# Shaping a minibinder against a Rubrivivax PqqD family protein

The target is a PqqD family protein of the HPr-rel-A system from Rubrivivax, possibly a single domain of it. Its site spans several helices, an exposed strand edge and an acidic loop.

Target sequence: MLWMLAPRPAVLLRTWDDDASGIAYDDRNGDTFVLGPLALELITMLHEGGARAPEALLAELARGLGGQAPATLAADIEAELARLSERGLVLSLPST

Starting minibinder, 86 residues: HRRRTIRERILEAYEKKEPLVGPIVELKIPPAAFKDDRAKYSLEINGKVFPPMPLVEAVGVISNLALNRRVQASDDVEIKFRAVDQ

Predicted complex (target, then binder):
């Protein structure tokens, strides 16, 4: 299974470093989604690297965190991707 | 733009066993207000009215609420949000 950003021109990202918060904004209709740090990072990784398996996202985050992945990170990545998909921000592509 | 700050927040949340994921709050921001850096926003949470504030402040309050388990905001929180005329 691969995850990717929903096709354009769907959303713009705006981030604020101070609170590690941000939004995805659809400038066609004003729809706005408030995103936490994991959602922001996942969207950023997909934006920069294209479609990726959840295992690849986990591996990259683990490297960025100094090599020690928290035990629940894999499950949190999948849960956050599912929430983003429910809002139309990402898509999953079946492996089969 | 700096991935390191976000990733450091992710690590800190796991070390402190704080929630890292939470409900995604949906708002509506008219394009005219979004493009105006001076636009202010009205925010009301469960009857508490905040002074009009810039977008970054409103997003920070909402994001903190969504992630902070103390108030359980995603369960039964009523959020009113709109761009203020000006």
């Amino acid at each position: 299974m691969l995850w990717m950003l929903a096709p354009r021109p769907a959303v713009l990202l705006r981030t604020w470093d101070d609170d590690a918060s941000g939004i995805a904004y659809d400038d066609r209709n004003g729809d706005t989604f408030v995103l936490g740090p994991l959602a922001l990072e996942l969207i950023t990784m997909l934006h920069e690297g294209g479609a990726r398996a959840p295992e690849a996202l986990l591996a990259e985050l683990a490297r960025g965190l100094g090599g020690q992945a928290p035990a629940t990170l894999a499950a949190d990545i999948e849960a956050e991707l599912a929430r983003l998909s429910e809002r139309g921000l990402v898509l999953s592509l079946p492996s089969t | 733009h700096r991935r390191r700050t976000i990733r450091e927040r992710i690590l800190e949340a796991y070390e402190k066993k704080e929630p890292l994921v939470g409900p995604i709050v949906e708002l509506k921001i008219p394009p005219a207000a979004f493009k105006d850096d001076r636009a202010k926003y009205s925010l009301e949470i469960n009857g508490k009215v905040f002074p009009p504030m810039p977008l970054v402040e409103a997003v920070g309050v909402i994001s903190n609420l969504a992630l902070n388990r103390r108030v359980q905001a995603s369960d039964d929180v009523e959020i009113k949000f709109r761009a203020v005329d000006q």

The binder's first helix lies against the target's helices, a long loop follows the strand edge, and its second and third helices cover the area around target W16 and Y25. Structures and outcomes alike are computed, not measured, with each effect judged from a predicted interface. Changes are always in the binder, and each candidate is built on the best design so far, the baseline.

## Candidate 1

H1→S + L27→I is predicted to strengthen binding and becomes the baseline. Loop residue 27 keeps its backbone pairing with target T32, and isoleucine now rests against that residue as well as target V34. Beta-branched side chains suit extended backbones, which may help here. However, S1 grazes target D17 and binder R2 gains a hydrogen bond to target T15, so either change could be responsible.

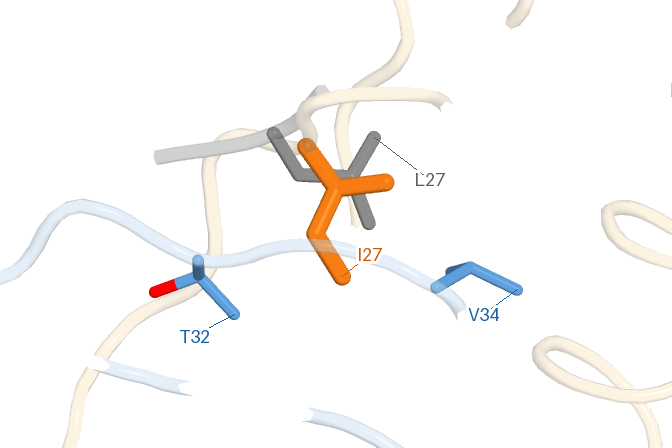
L27→I beside target T32 and V34, with the old side chain gray, the new one orange and target residues blue. The close-ups each come from a single predicted structure, whose polar contacts are dashed; only those that persist from model to model count as bonds in the text.

## Candidate 2

The calculation favors T5→V + L11→R + E26→Q + V56→K, and all four carry forward. In helix 3, K56 adds a salt bridge to target D18, while R11 in helix 1 hydrogen-bonds to the backbone of target L65. Q26 gives up a salt bridge to target R87 but removes a negative charge near target D31. V5 stays against the acidic loop without threonine's hydrogen bond. A better charge match to this acidic surface plausibly explains the joint gain.

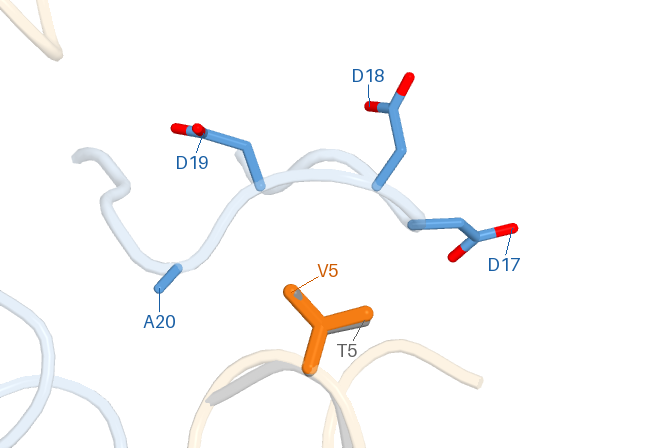
T5→V beside target D17, D18, D19 and A20.

## Candidate 3

R2→K + Y14→F + D37→E + S63→D leaves predicted binding about the same, so the baseline stays. K2 loses the hydrogen bond to target T15. F14 still lies against target P70 and L73 but lacks the hydroxyl that reaches target D76. Meanwhile, E37 and D63 keep their polar links and fit more closely against target W16 and S21, respectively. These gains and losses may cancel, or each may matter little.

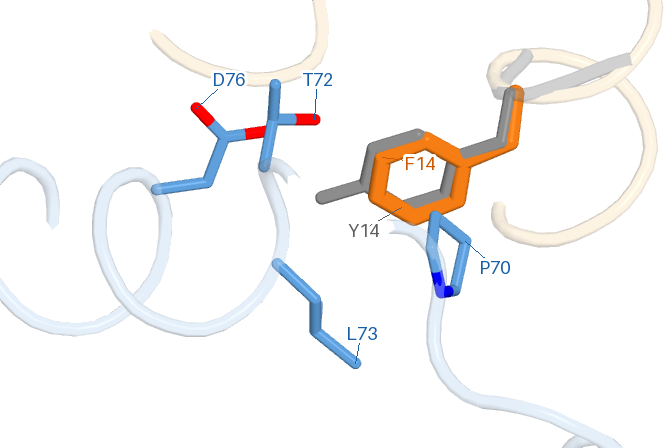
Y14→F with target P70, T72, L73 and D76.

## Candidate 4

I6→H + R7→S + P23→D + K56→M underperforms badly in silico. In the baseline, I6 nestles among target A20, P37, L40 and E41; histidine hydrogen-bonds to that glutamate but lets go of the alanine and proline. S7 and M56 forfeit salt bridges to target E41 and D18, respectively, while position 23 remains peripheral. Losing nonpolar fit and charge pairing together probably accounts for the drop.

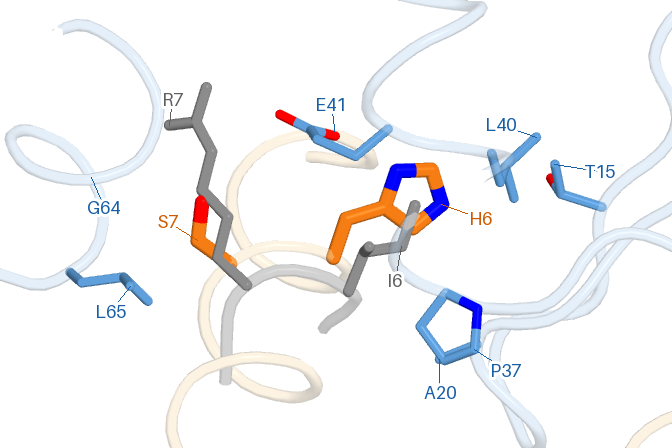
I6→H + R7→S near target A20, P37, L40, E41 and G64.

## Candidate 5

R7→E + R9→K + Q26→R + F34→Y is predicted to weaken binding. E7 puts a negative charge beside target E41, where arginine makes a salt bridge, and K9 no longer reaches target P37. R26 pairs with target D31 but sits near the like charge of target R87. In helix 2, Y34 gains a hydrogen bond to target T32 and loses contact with target Y25. Repulsion may outweigh the new polar links.

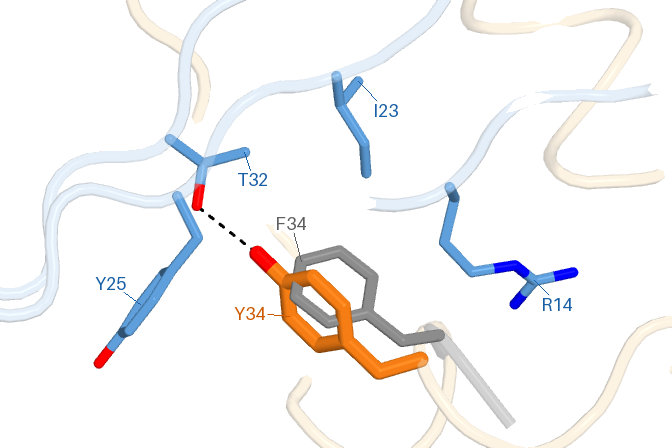
F34→Y among target R14, I23, Y25 and T32.

## Candidate 6

L20→V + G22→V is strongly disfavored by the calculation. The direct contacts do not explain it: V20 still meets target L38, and the backbone at 22 still bonds to target E80. Some distant contacts lapse, including the hydrogen bond from binder D37 to target W16. Glycine may permit a loop shape that valine strains, although this pair cannot separate the two changes.

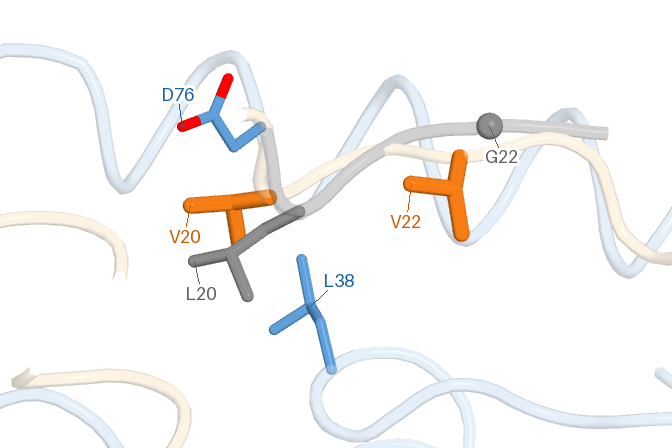
L20→V + G22→V with target L38 and D76.

## Candidate 7

With R2→E + L55→Y, predicted binding weakens. R2 lies along target T15, W16 and D17, whereas glutamate finds no stable partner, perhaps repelled by the acidic loop. In helix 3, Y55 retains target W16 but loses target I23, suggesting that the larger ring fits this patch less well than leucine.

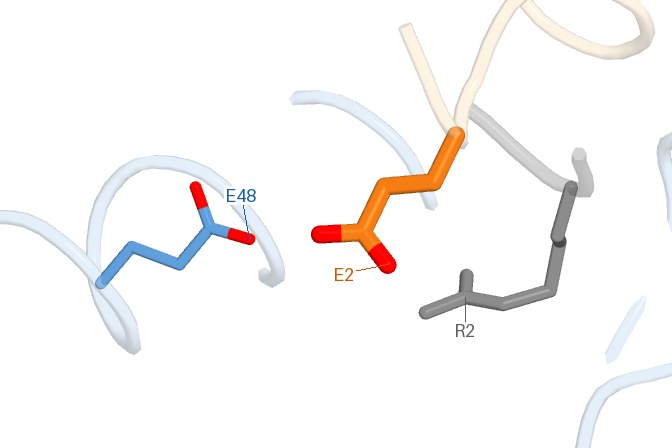
R2→E with target E48, the old binder superimposed on the new pose.

## Candidate 8

R2→N + V5→A + R7→L + R9→E comes out roughly level in silico and is not kept. N2 exchanges a hydrogen bond to target T15 for one to the backbone of target D19, a residue the smaller A5 no longer contacts. L7 leans on target E41 and G64 without a salt bridge, so that bridge appears dispensable in this setting. E9 keeps target A20 and P37 despite the reversed charge.

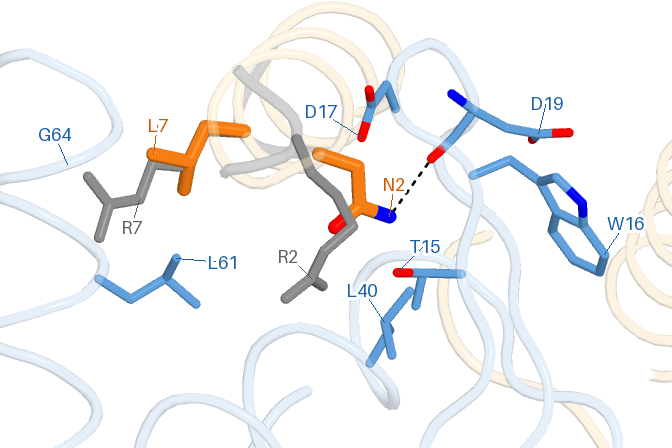
R2→N + R7→L near target T15, D17, D19, L61 and G64.

## Candidate 9

I6→N + V21→L + V25→E + I29→N is predicted to weaken binding sharply. Polar N6 only skims the patch that isoleucine fills, and L21 loses valine's seat on target D76 and A79. E25 preserves the backbone pairing with target V34, while N29 adds hydrogen bonds to target Y25, G30 and T32. Those bonds apparently cannot repay the lost nonpolar contact, perhaps because polar groups must shed water to form them.

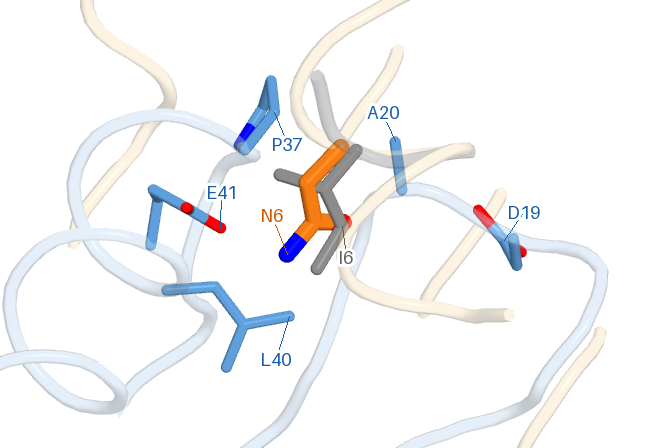
I6→N among target D19, A20, P37, L40 and E41.

## Candidate 10

R2→N + R9→E + F34→L + S63→A outperforms the baseline in silico and replaces it. The contacts offer no clear reason. N2 retains only target D17, and E9 keeps arginine's partners. L34 holds target R14, I23 and Y25 but releases T32, and A63 gives up a hydrogen bond to target S21. The first two changes also occur in the neutral candidate 8, hinting at a benefit from L34 or A63, but the accompanying changes differ and nothing is isolated.

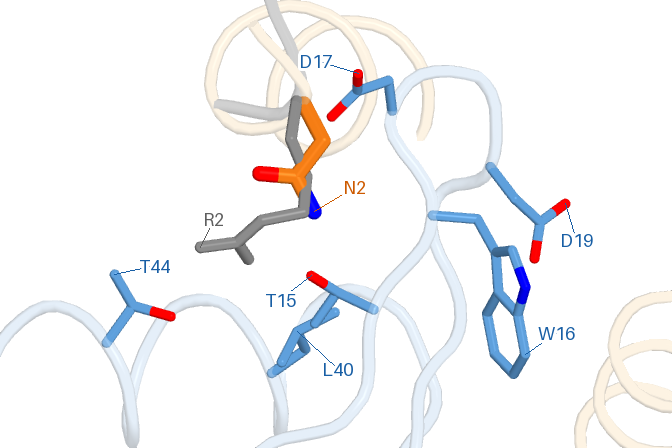
R2→N near target T15, W16, D17 and D19.

## Candidate 11

The calculation disfavors V5→H + A63→W. H5 meets the same acidic-loop residues as valine, and W63 spreads from helix 3 over target S21, G36 and P37. Yet binder I6 loses contact with target A20 and E41, and binder R7 loses a salt bridge to target E60. The bulky indole may win its place by nudging helix 1 aside.

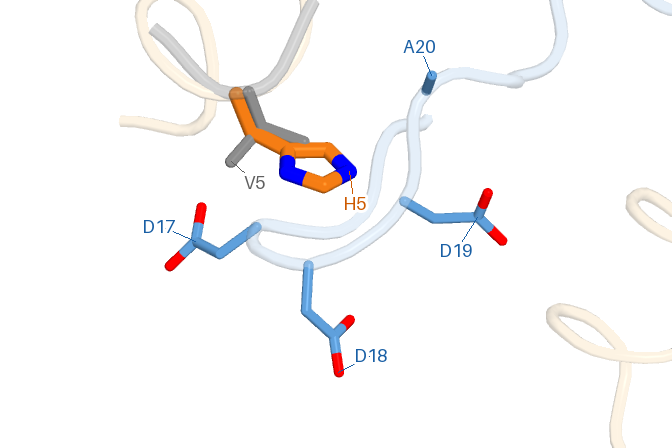
V5→H beside target D17, D18, D19 and A20.

## Candidate 12

R11→V + I27→L + K56→Q + V59→E falls far below the baseline in silico. The binder cannot be placed reliably, so only the old contacts can guide us. V59 sits against target W16, S21, G22 and I23, where burying a carboxylate would probably be costly. Q56 also removes the charge that pairs with target D18, V11 lacks arginine's reach toward target L65, and L27 reverses an earlier change.

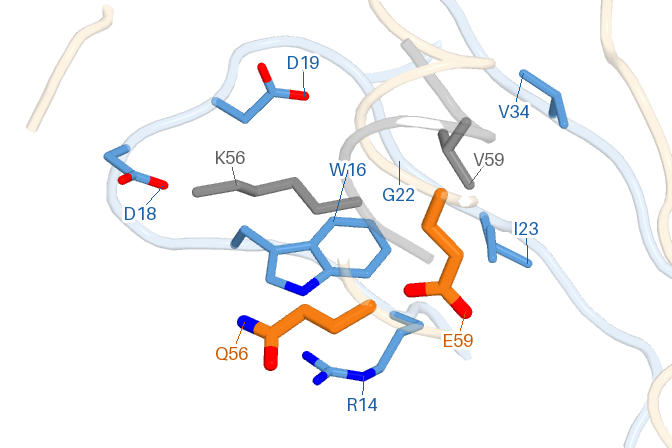
V59→E + K56→Q near target W16, D18, D19 and I23, with the variant overlaid on the earlier design's pose.

## Candidate 13

For I10→D + Y14→I + G60→N + A73→Y, the prediction is much weaker binding. I10 spans target P37, L38, E41 and L65, a largely nonpolar surface where aspartate keeps only the proline. I14 loses target L73 and the hydrogen bond to target D76, and Y73 loses the backbone bond to target R87. N60 does gain a bond to target D19, but the whole binder shifts, consistent with helix 1 losing its hydrophobic footing.

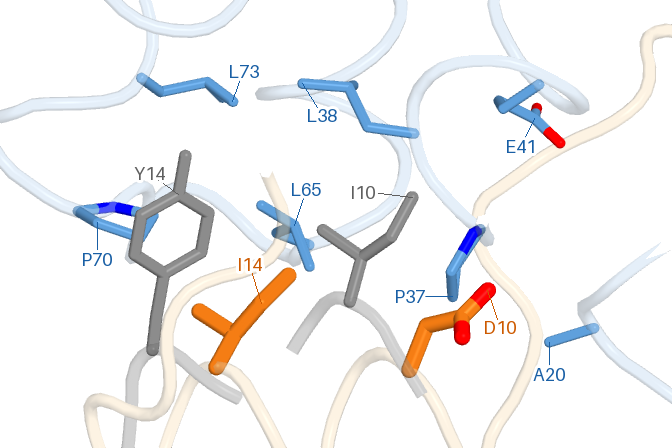
I10→D + Y14→I with target P37, L38, E41, L65, P70 and L73.

## Candidate 14

R11→W + G22→D is heavily disfavored by the calculation. Both new residues find backbone partners, W11 at target L61 and D22 at target L38 and A39. However, position 22 trades its backbone bond to target E80 for a like-charge encounter with it. Binder I10 and Y14 also lose target L65 and P70, respectively. Repulsion in the loop and a disturbed helix 1 could both contribute.

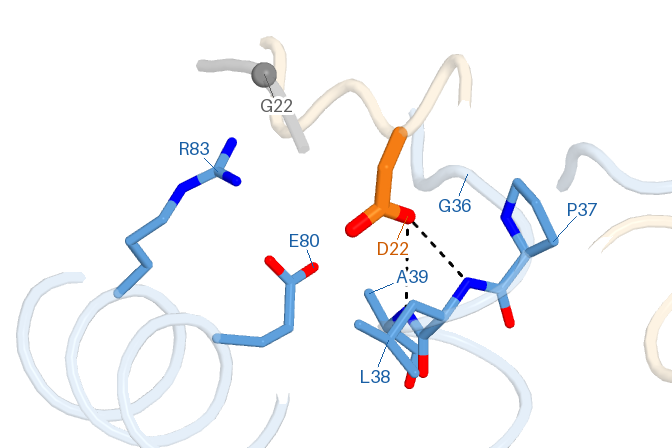
G22→D near target L38, A39, E80 and R83, the old binder superimposed on the new pose.

## Candidate 15

N2→H + I6→V + A73→G + I79→V underperforms in silico. H2 leaves target D17 for T15 and L40, and hydrogen-bonds to target T44. V6 keeps all of isoleucine's partners, though with one carbon fewer it may fill the space less well. G73 loses the backbone bond to target R87, possibly through added loop flexibility. Position 79, in a binder strand, has no lasting target contact either way.

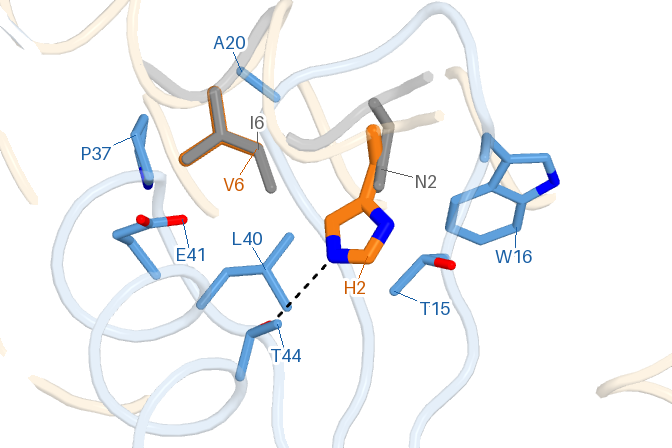
I6→V + N2→H with target T15, A20, P37, L40, E41 and T44.

## Candidate 16

V21→T + G22→R + K56→W + L67→W is predicted to weaken binding greatly. T21 keeps target D76 but loses A79. R22 might be expected to pair with target E80, yet it only brushes that residue and the backbone bond disappears. W56 sacrifices the salt bridge to target D18, and the closer fit of W67 against target G36 and P37 evidently does not compensate.

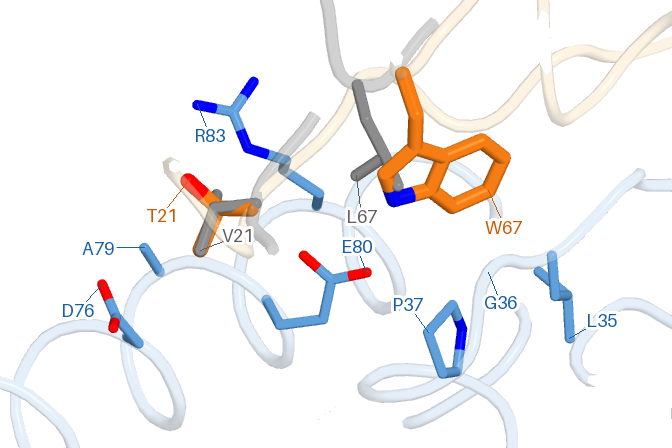
V21→T + L67→W near target G36, P37, D76 and A79.

## Candidate 17

The calculation strongly disfavors N2→H + I6→V + G22→Y + A73→G. Three changes are shared with candidate 15 and make similar contacts, so the steeper decline points toward Y22, although position 79 also differs. Tyrosine settles against target G36 and loses the backbone bond to target E80. With branched, acidic, basic and aromatic replacements all appearing in poor candidates, this position probably needs glycine's small size or backbone freedom.

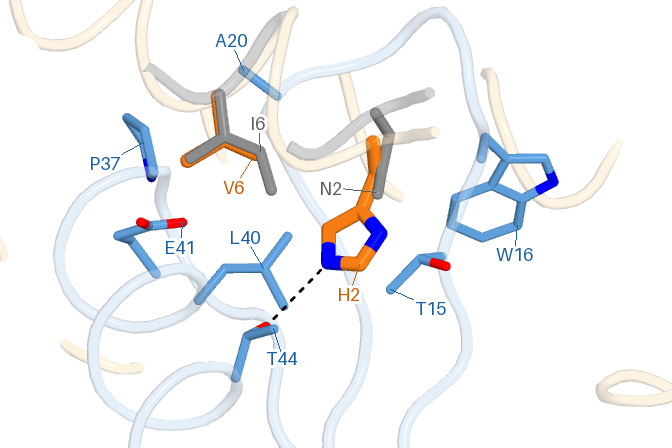
I6→V + N2→H beside target T15, P37, L40, E41 and T44.

## Candidate 18

I10→L + V25→M + L34→D + G60→S underperforms by a wide margin in silico. D34 keeps the backbone bond to target R14 but abandons target I23 and Y25, a hydrophobic patch ill suited to a short, charged side chain. L10 loses contact with target E41, as does binder I6. M25 preserves the strand pairing and S60 remains marginal, making positions 34 and 10 the likelier causes.

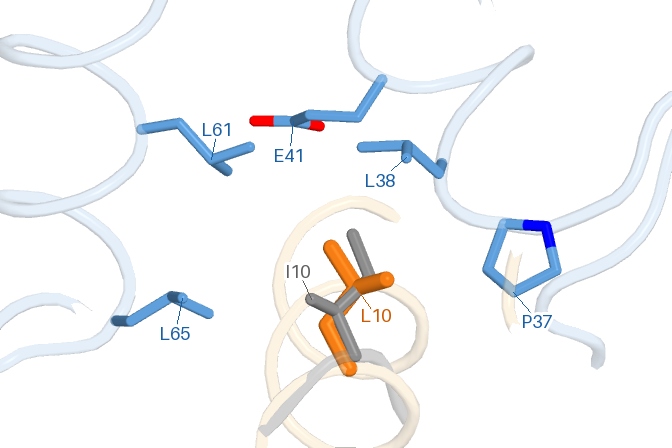
I10→L among target P37, L38, E41, L61 and L65.

## The resulting design and what the target asks for

Candidate 10 is the best overall, with predicted binding far stronger than the start. It carries H1→S + R2→N + T5→V + R9→E + L11→R + E26→Q + L27→I + F34→L + V56→K + S63→A.

Final sequence: SNRRVIREEIREAYEKKEPLVGPIVQIKIPPAALKDDRAKYSLEINGKVFPPMPLKEAVGVIANLALNRRVQASDDVEIKFRAVDQ

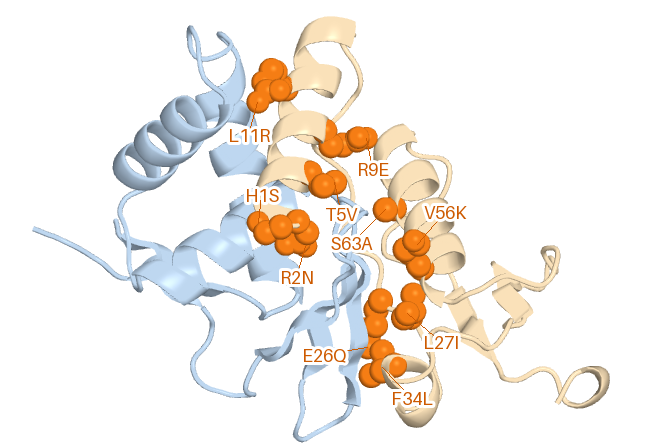
The final complex, with the target pale blue, the binder pale orange and side chains that differ from the start as orange spheres.

Because the changes come in groups, preferences at single positions remain inferences. The predictions favor well-fitted hydrophobic side chains: binder I6 and I10 around target P37, an aromatic ring at 14 against target P70 and L73, and binder L34, L55 and V59 over the patch formed by target W16, I23 and Y25. In the long loop, they favor glycine at 22, with backbone pairing from V25 and I27 to target V34 and T32. Binder I24, never varied, lodges against target F33 and L84.

Around this core, the favored designs answer the target's acids, pairing binder K56 with target D18 and binder R3 and R7 with target E41, although position 7 can accommodate leucine and position 9 either charge. The predictions argue against polar replacements at 6 and 10, tryptophan at 63, any side chain at 22, and new acidic residues facing target carboxylates or hydrophobic patches. In these models, an extra hydrogen bond is generally a poor trade for a snug nonpolar fit.